Engineer: Which surface does this nanobody cover on its target, a bacterial RelE/ParE family toxin from a type II toxin-antitoxin system?
Target: MYEIKIKPSALKEFKKLSDDIKGQIRSKVEQLREEPRHSGVSKLTGRNDVYRMRAGIYGVLFQVDDDEHIVRILSVRKRNKAYK
Starting nanobody: QVQLVESGGRLVQTGGSLRLSCAASGDTLDNANIGWFRQAPGKEREFVAAIGWLFKFPYYADSVAGRFTISRDNAKNTVALQMNSLKPEDTAIYYCAAAGEGSTLYRPDYWGQGTQVTVSS

Folding the sequences together gives this model.
């Protein structure tokens, strides 16, 4: 089972979310413990073992380290960009 | 600096239950995985269980899965290990340990002083 860690900047992003959204993200992240590369996950081109998944309107960026059995959450952001 | 203080170790009979507690204090415990290791006489220290800060996902060694339950209270900065169906093989010094950002729950950065658990026949 993969150990889940979260980058400090991503933790700050996560803390700002409503409890409902936090719950949706937790449920998706729980799946990564067993299978970090399941079919609901997209690999990012040009970055070693960095992946993206959806949790409602939010995107979750994470890195997989197979040697240490770690999934590190890198960012949590709305999928739609903000306007200028 | 991080300090970890274990409590609750004592003598219990086979089949009994015991609850260990780890009180954590220090600057950077937010985002740390905290857990338990144990060391029996003449053996190497081994992983028992750990729990994450944010999502509180538990992790268990196979030898204790189903018998032990780890939990965490982030407001009180405590981690508890409920040990049920205890066996003589569970006799050990139990250490609380914490893994920060740059380590893993199998190679923690910080260690407590330990608490003795003895399971009699």
């Amino acid at each position: 089972m993969y150990e889940i860690k979260i980058k400090p900047s991503a933790l700050k992003e996560f803390k700002k979310l409503s409890d409902d959204i936090k719950g949706q993200i937790r449920s998706k992240v729980e799946q990564l413990r067993e299978e970090p590369r399941h079919s609901g996950v997209s690999k990012l081109t040009g970055r070693n073992d960095v992946y993206r998944m959806r949790a409602g309107i939010y995107g979750v960026l994470f890195q997989v380290d197979d040697d240490e059995h770690i999934v590190r959450i890198l960012s949590v952001r709305k999928r739609n960009k903000a306007y200028k | 600096q991080v300090q970890l203080v274990e409590s609750g170790g004592r003598l219990v009979q086979t089949g009994g239950s015991l609850r260990l507690s780890c009180a954590a204090s220090g600057d950077t415990l937010d985002n740390a995985n905290i857990g338990w290791f144990r060391q029996a006489p003449g053996k190497e220290r081994e992983f028992v269980a750990a729990i994450g800060w944010l999502f509180k996902f538990p992790y268990y060694a196979d030898s204790v899965a189903g018998r032990f339950t780890i939990s965490r209270d982030n407001a009180k900065n405590t981690v508890a290990l409920q040990m049920n169906s205890l066996k003589p093989e569970d006799t050990a010094i139990y250490y609380c340990a914490a893994a920060g950002e740059g380590s893993t729950l199998y190679r923690p950065d910080y260690w407590g002083q330990g608490t003795q658990v003895t399971v009699s026949s």

Analyst: It covers the N-terminal strand, neighbouring helices and the patch around E68 and R72. Binder CDR2 lies against the helices, while CDR1 and CDR3 meet the strand. Numbering runs sequentially along each chain. All structures and binding changes here are computed, not measured.

Engineer: Hypothetically, would the binder mutations N31->M + F57->K make binding worse or better?

Analyst: Much worse, with no reliable complex predicted. N31 in CDR1 starts out hydrogen-bonded to the target's I6 backbone, and F57 in CDR2 rests against target I4, R26, V29, E30 and R33. Methionine lacks the polar amide, and lysine brings charge to a partly greasy site, so either could be responsible.

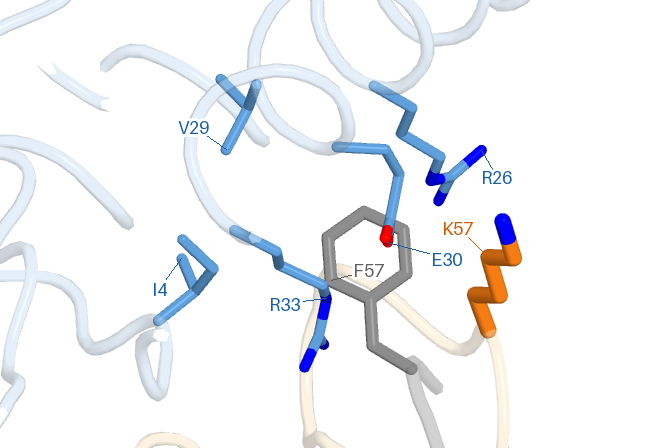
F57->K beside target I4, V29 and R33, with the old side chain gray, the new one orange and the target blue. The close-ups each come from a single predicted structure, whose polar contacts are dashed; some don't hold up in repeat predictions, and the text doesn't count them.

Engineer: Does the F55->M + F57->Y mutant hold on as well as the starting design?

Analyst: No, it is predicted to hold far less well, without a dependable pose. F55 in CDR2 normally nestles against target I4, F14, R26 and V29, where flexible methionine may replace a flat ring poorly. Tyrosine's share is unclear.

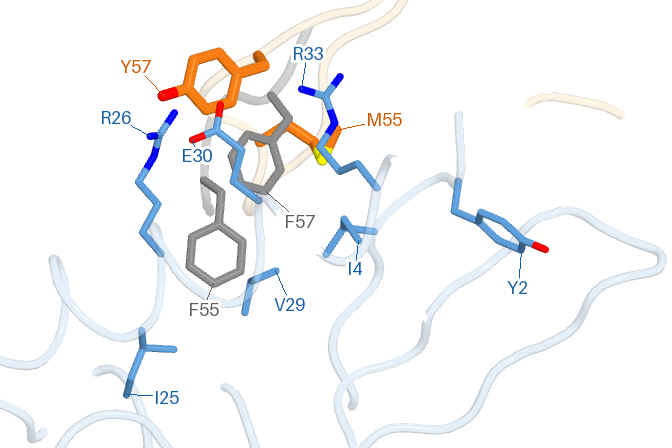
F55->M + F57->Y, overlaid on the earlier pose, near target I4, R26 and V29.

Engineer: Does P58->A + L105->H reduce binding?

Analyst: Yes, in the prediction. A58 in CDR2 keeps the backbone bond to target R33, while H105 in CDR3 trades packing against target E3 for another hydrogen bond. Binder Y59 shifts its bond from the target's I4 backbone to Y2, perhaps a poorer arrangement.

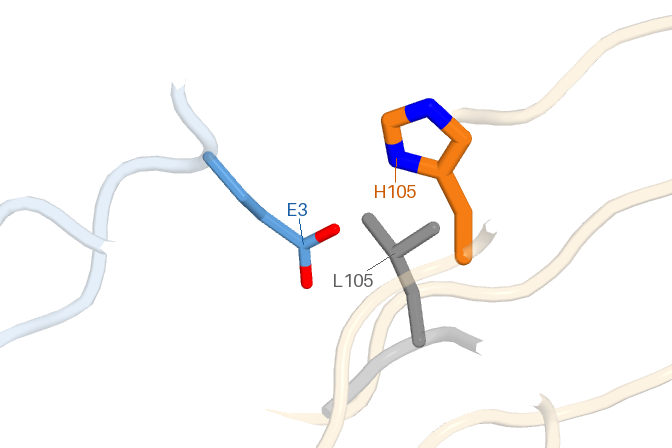
L105->H beside target E3.

Engineer: Would K56->G + G100->T make binding worse or better?

Analyst: Better, as modelled, so this becomes the incumbent, the design that further mutations build on. Position 56 in CDR2 still only grazes target R26, and 100 in CDR3 keeps its backbone bond to target K5. Elsewhere, binder D30 gains a salt bridge to target K15, while binder W53 loses its packing. The mutated residues' own contacts don't explain the gain.

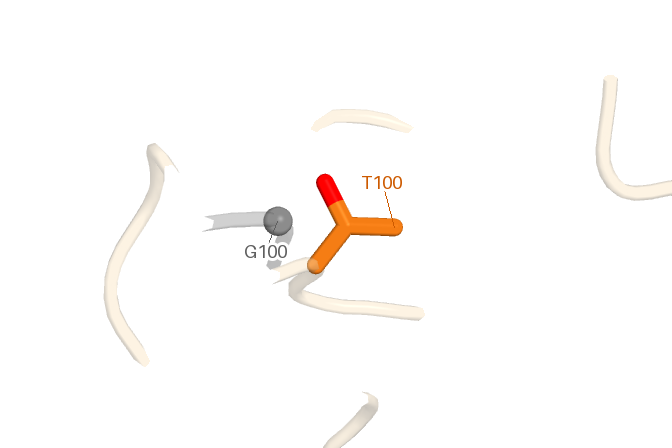
G100->T, with no target residue near enough to draw.

Engineer: Does F57->S + L105->W hold on as well as the incumbent?

Analyst: No, predicted binding is far weaker, and no credible pose emerges. Serine probably leaves F57's site largely empty, and tryptophan may crowd target E3, where leucine fits.

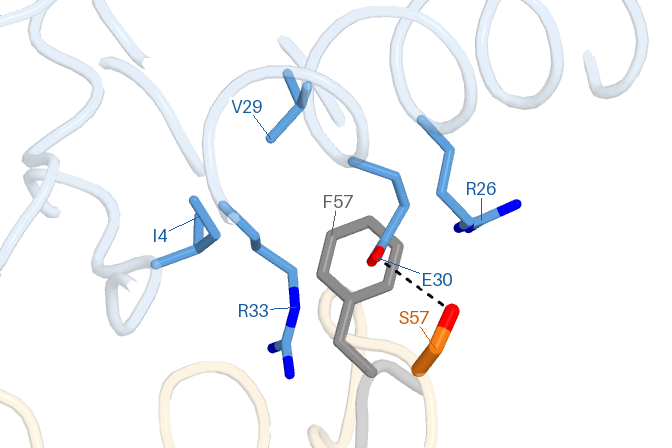
F57->S among target I4, R26, V29, E30 and R33.

Engineer: Does N31->I + L54->M reduce binding?

Analyst: Yes, sharply, and the prediction settles on no convincing complex. Isoleucine cannot make N31's side-chain hydrogen bond. L54 in CDR2 normally fits against target I6, L11 and F14, which may not suit the longer methionine.

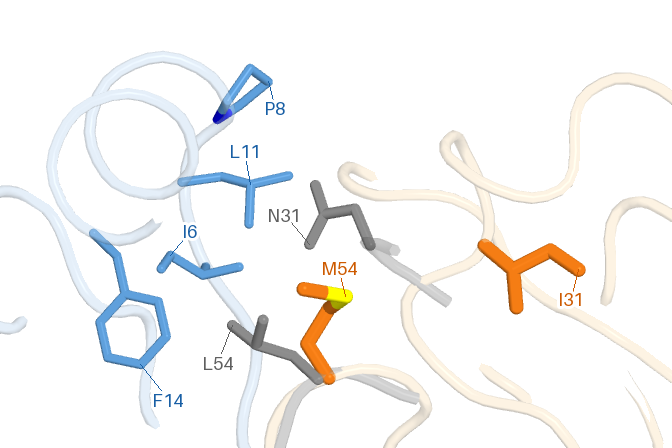
N31->I + L54->M, overlaid on the earlier pose, near target I6, P8, L11 and F14.

Engineer: Would L54->F + T100->G be worse or better?

Analyst: Far worse, with the predicted pose uncertain. Glycine at 100 works in the starting design, so suspicion falls on phenylalanine, perhaps too bulky for leucine's place.

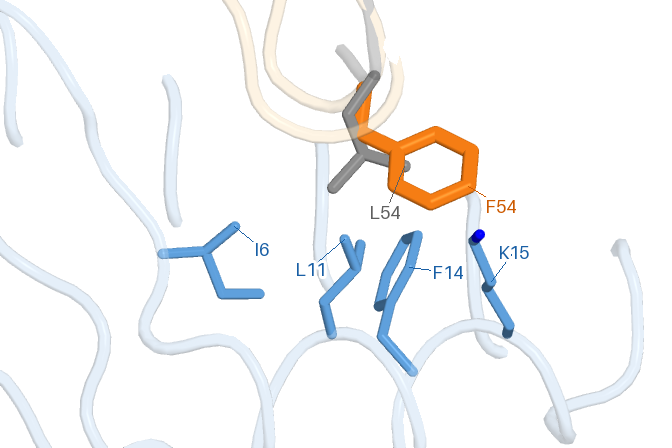
L54->F beside target I6, L11, F14 and K15.

Engineer: Does L54->I + F57->V hold on as well?

Analyst: No, a much weaker hold is expected, with no trustworthy pose. Both stay hydrophobic, but isoleucine changes the shape against target L11 and F14, and valine has much less reach than F57. Greasiness alone seems insufficient.

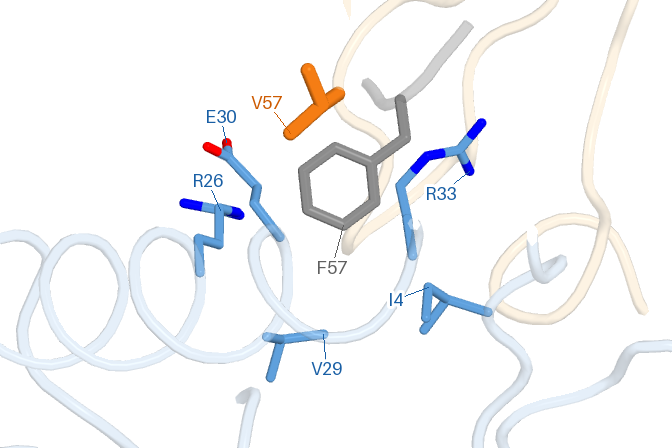
F57->V among target I4, V29 and R33.

Engineer: Does N33->H + F57->Y reduce binding?

Analyst: Yes, predicted binding falls. H33 in CDR1 keeps the hydrogen bond to target E3 and adds packing. Y57 retains the ring's contacts and adds bonds to the backbone of target R26 and E30, while binder N31 loses touch with target L11. Extra hydrogen bonds need not pay, since burying polar groups costs them their water.

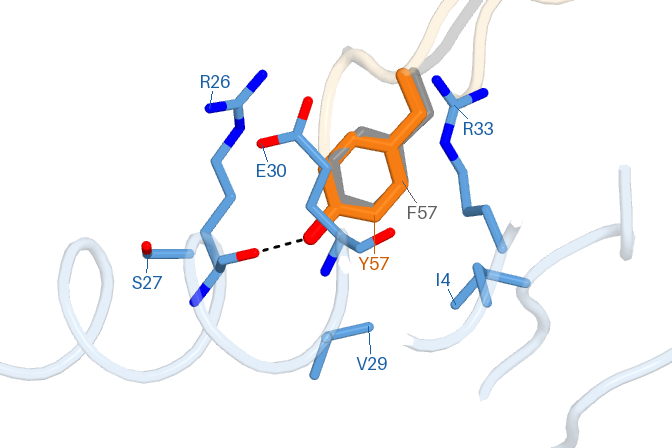
F57->Y beside target I4, R26, V29 and E30.

Engineer: Would G56->N + E101->Q be worse or better?

Analyst: Much worse, by prediction. N56 remains peripheral. E101 in CDR3 touches target P8 and forms a salt bridge with R72, but neutral glutamine gives up both for a backbone bond to target K5. Binder D30 and N31 lose their contacts too. The missing charge is a plausible cause.

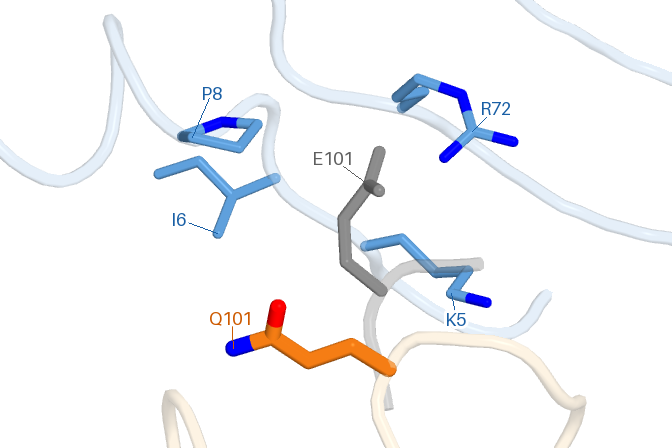
E101->Q near target K5, P8 and R72.

Engineer: Does F55->V + F57->L hold on as well?

Analyst: No, the modelled hold is far weaker. V55 keeps its backbone bond to target R26 but none of the ring's packing, and L57 no longer reaches target I4 or V29. The smaller side chains apparently leave this patch underfilled.

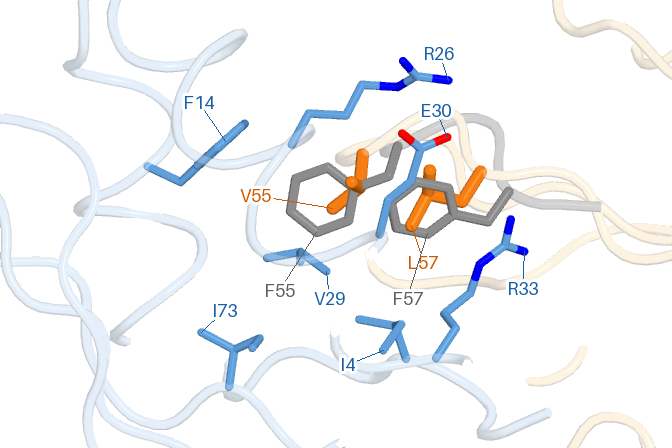
F55->V + F57->L near target I4, F14, R26 and V29.

Engineer: Does F57->L + Y59->M reduce binding?

Analyst: Yes, heavily in the prediction. L57 loses target I4 and R26. In CDR2, Y59 lies against target E3 and bonds to the I4 backbone, whereas methionine, lacking a hydroxyl, touches only target M1.

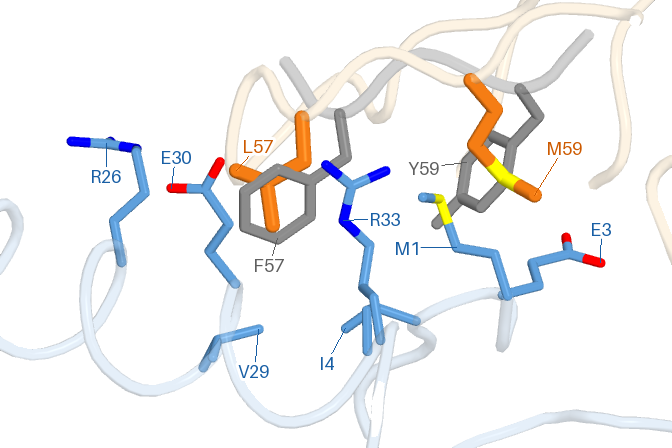
F57->L + Y59->M near target M1, E3, I4 and R26.

Engineer: Would L54->D + S103->V be worse or better?

Analyst: Far worse, with no reliable pose predicted. Aspartate would put a charge against hydrophobic target I6, L11 and F14. That seems the likelier problem, since S103 in CDR3 binds target K5 through backbone, which valine also has.

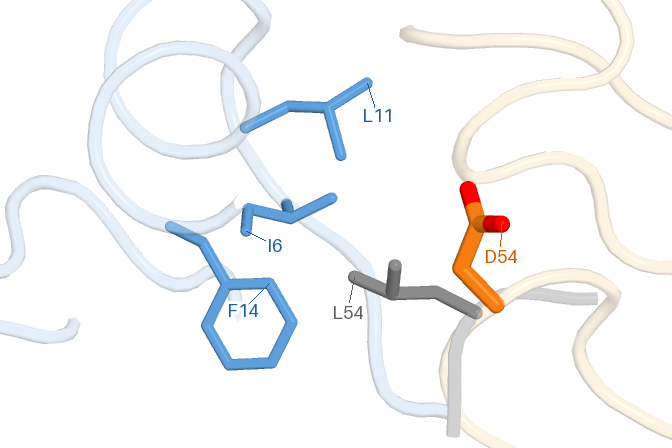
L54->D, overlaid on the earlier pose, beside target I6, L11 and F14.

Engineer: Does N33->T + P58->T hold on as well?

Analyst: Yes, it is predicted to hold even better, and becomes the incumbent. T33 preserves the hydrogen bond to target E3, and T58 the backbone bond to target R33. Binder T104 gains packing against target E68, while binder N31 loses target L11. Such small shifts don't clearly explain the improvement.

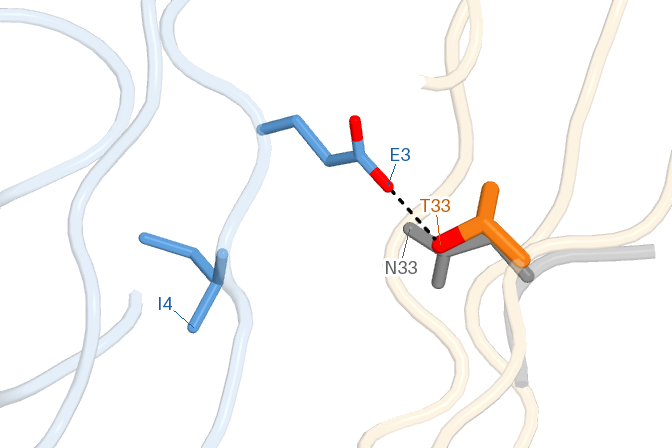
N33->T beside target E3 and I4.

Engineer: Does E101->M + L105->I reduce binding?

Analyst: Yes, as computed. I105 keeps leucine's contacts with target E3. M101 lies against target I6, K7 and P8 but forfeits the R72 salt bridge, and the added packing apparently doesn't compensate.

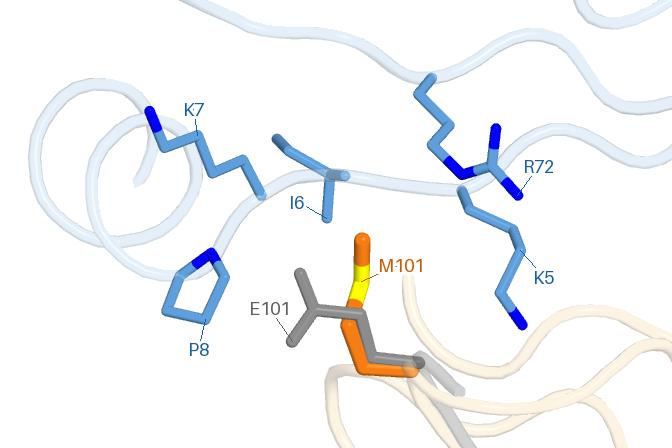
E101->M near target I6, K7, P8 and R72.

Engineer: Would Y59->S + T104->H be worse or better?

Analyst: The prediction is much worse. S59 bonds to target R33 instead of the strand. H104 in CDR3 leaves target E68 and I70 for M1, E3 and H69, and binder E101 loses target R72. Both loops seem to sacrifice useful anchors.

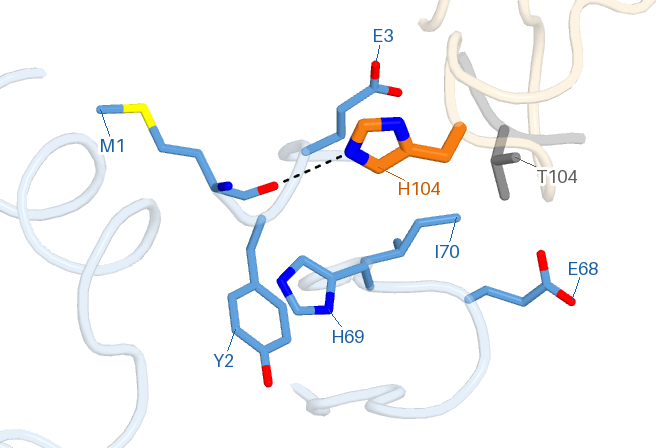
T104->H near target M1, E3, E68, H69 and I70.

Engineer: Does G56->L + L105->H hold on as well?

Analyst: No, it is expected to hold far less well. L56 hardly meets target R26. H105 again swaps packing on target E3 for a hydrogen bond, and binder Y59 again loses the target's I4 backbone. That repetition implicates histidine, though losing glycine's flexibility may also matter.

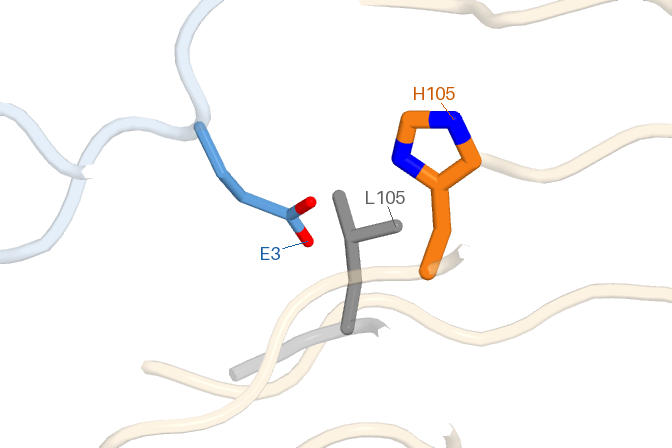
L105->H beside target E3.

Engineer: Does N31->D + F57->I reduce binding?

Analyst: Yes, predicted binding drops. D31 loses the bond to the target's I6 backbone, plausibly because aspartate lacks asparagine's hydrogen-bond donor. I57 keeps most of the ring's contacts but misses target R26, and binder E101 parts from target R72.

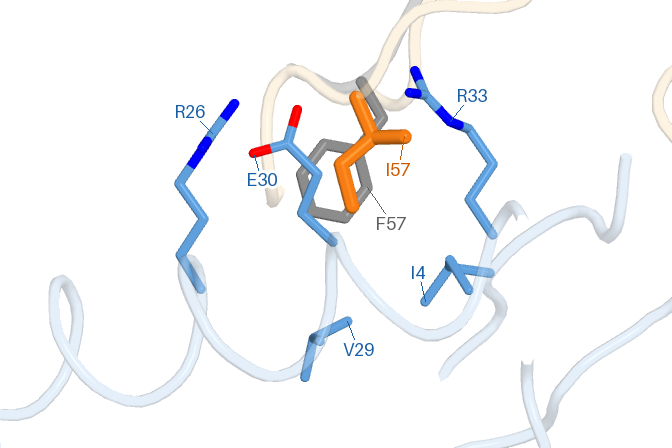
F57->I among target I4, R26, V29, E30 and R33.

Engineer: Would L54->V + S103->Y be worse or better?

Analyst: Better in the prediction, making this the incumbent. Compact V54 still reaches target I6, L11 and F14, and Y103 keeps the backbone bond to target K5. Binder N31 shifts its packing from target I6 to L11, while binder T100 loses its bond to target K5. The contacts don't reveal which mutation helps.

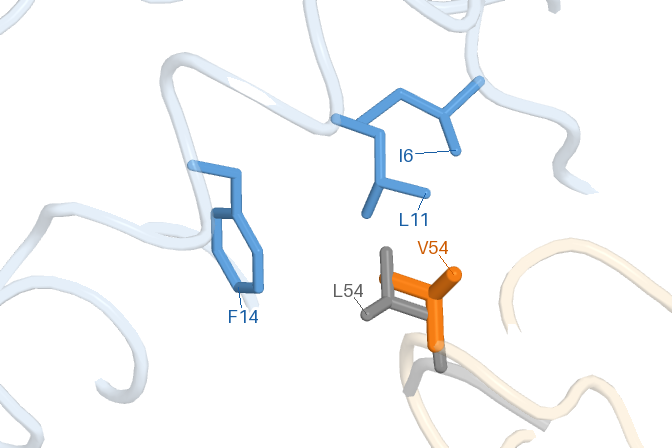
L54->V beside target I6, L11 and F14.

Engineer: Which design comes out best overall?

Analyst: That last mutant, carrying N33->T + L54->V + K56->G + P58->T + G100->T + S103->Y. Its modelled interface is confident, and its predicted binding is far better than at the start.
Final nanobody: QVQLVESGGRLVQTGGSLRLSCAASGDTLDNATIGWFRQAPGKEREFVAAIGWVFGFTYYADSVAGRFTISRDNAKNTVALQMNSLKPEDTAIYYCAAATEGYTLYRPDYWGQGTQVTVSS

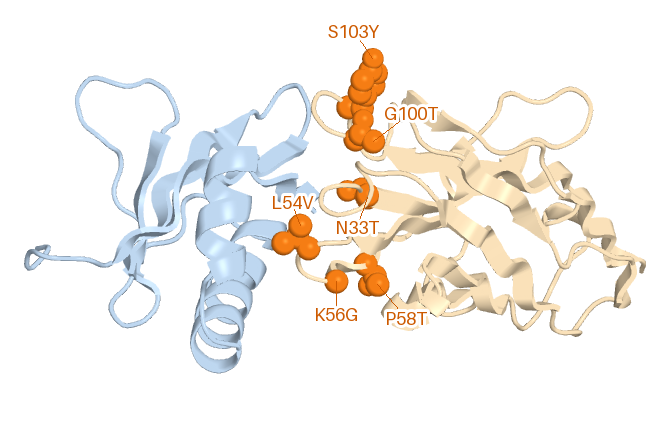
The final complex, with the target pale blue, the binder pale orange and the changed side chains as orange spheres.

Engineer: What does this target want from a binder?

Analyst: Every mutation comes paired, so individual preferences are inferences. The predictions favor phenylalanines at binder 55 and 57 over the target patch around I4 and V29, with valine or leucine at 54 against target I6, L11 and F14. Along the strand, they favor binder N31 and Y59 bonding to the target backbone, with a small polar residue at 33 and leucine at 105 meeting target E3. Binder D30, E101 and R107 supply charges opposite target K15, R72 and E68.

Binder 58, 100 and 103, which make backbone contacts, can accept some new side chains, and glycine suits the peripheral 56. The predictions argue against shrinking the aromatic rings, putting charge at 54 or 57, enlarging 54, neutralizing 101, or trading established packing for an extra hydrogen bond.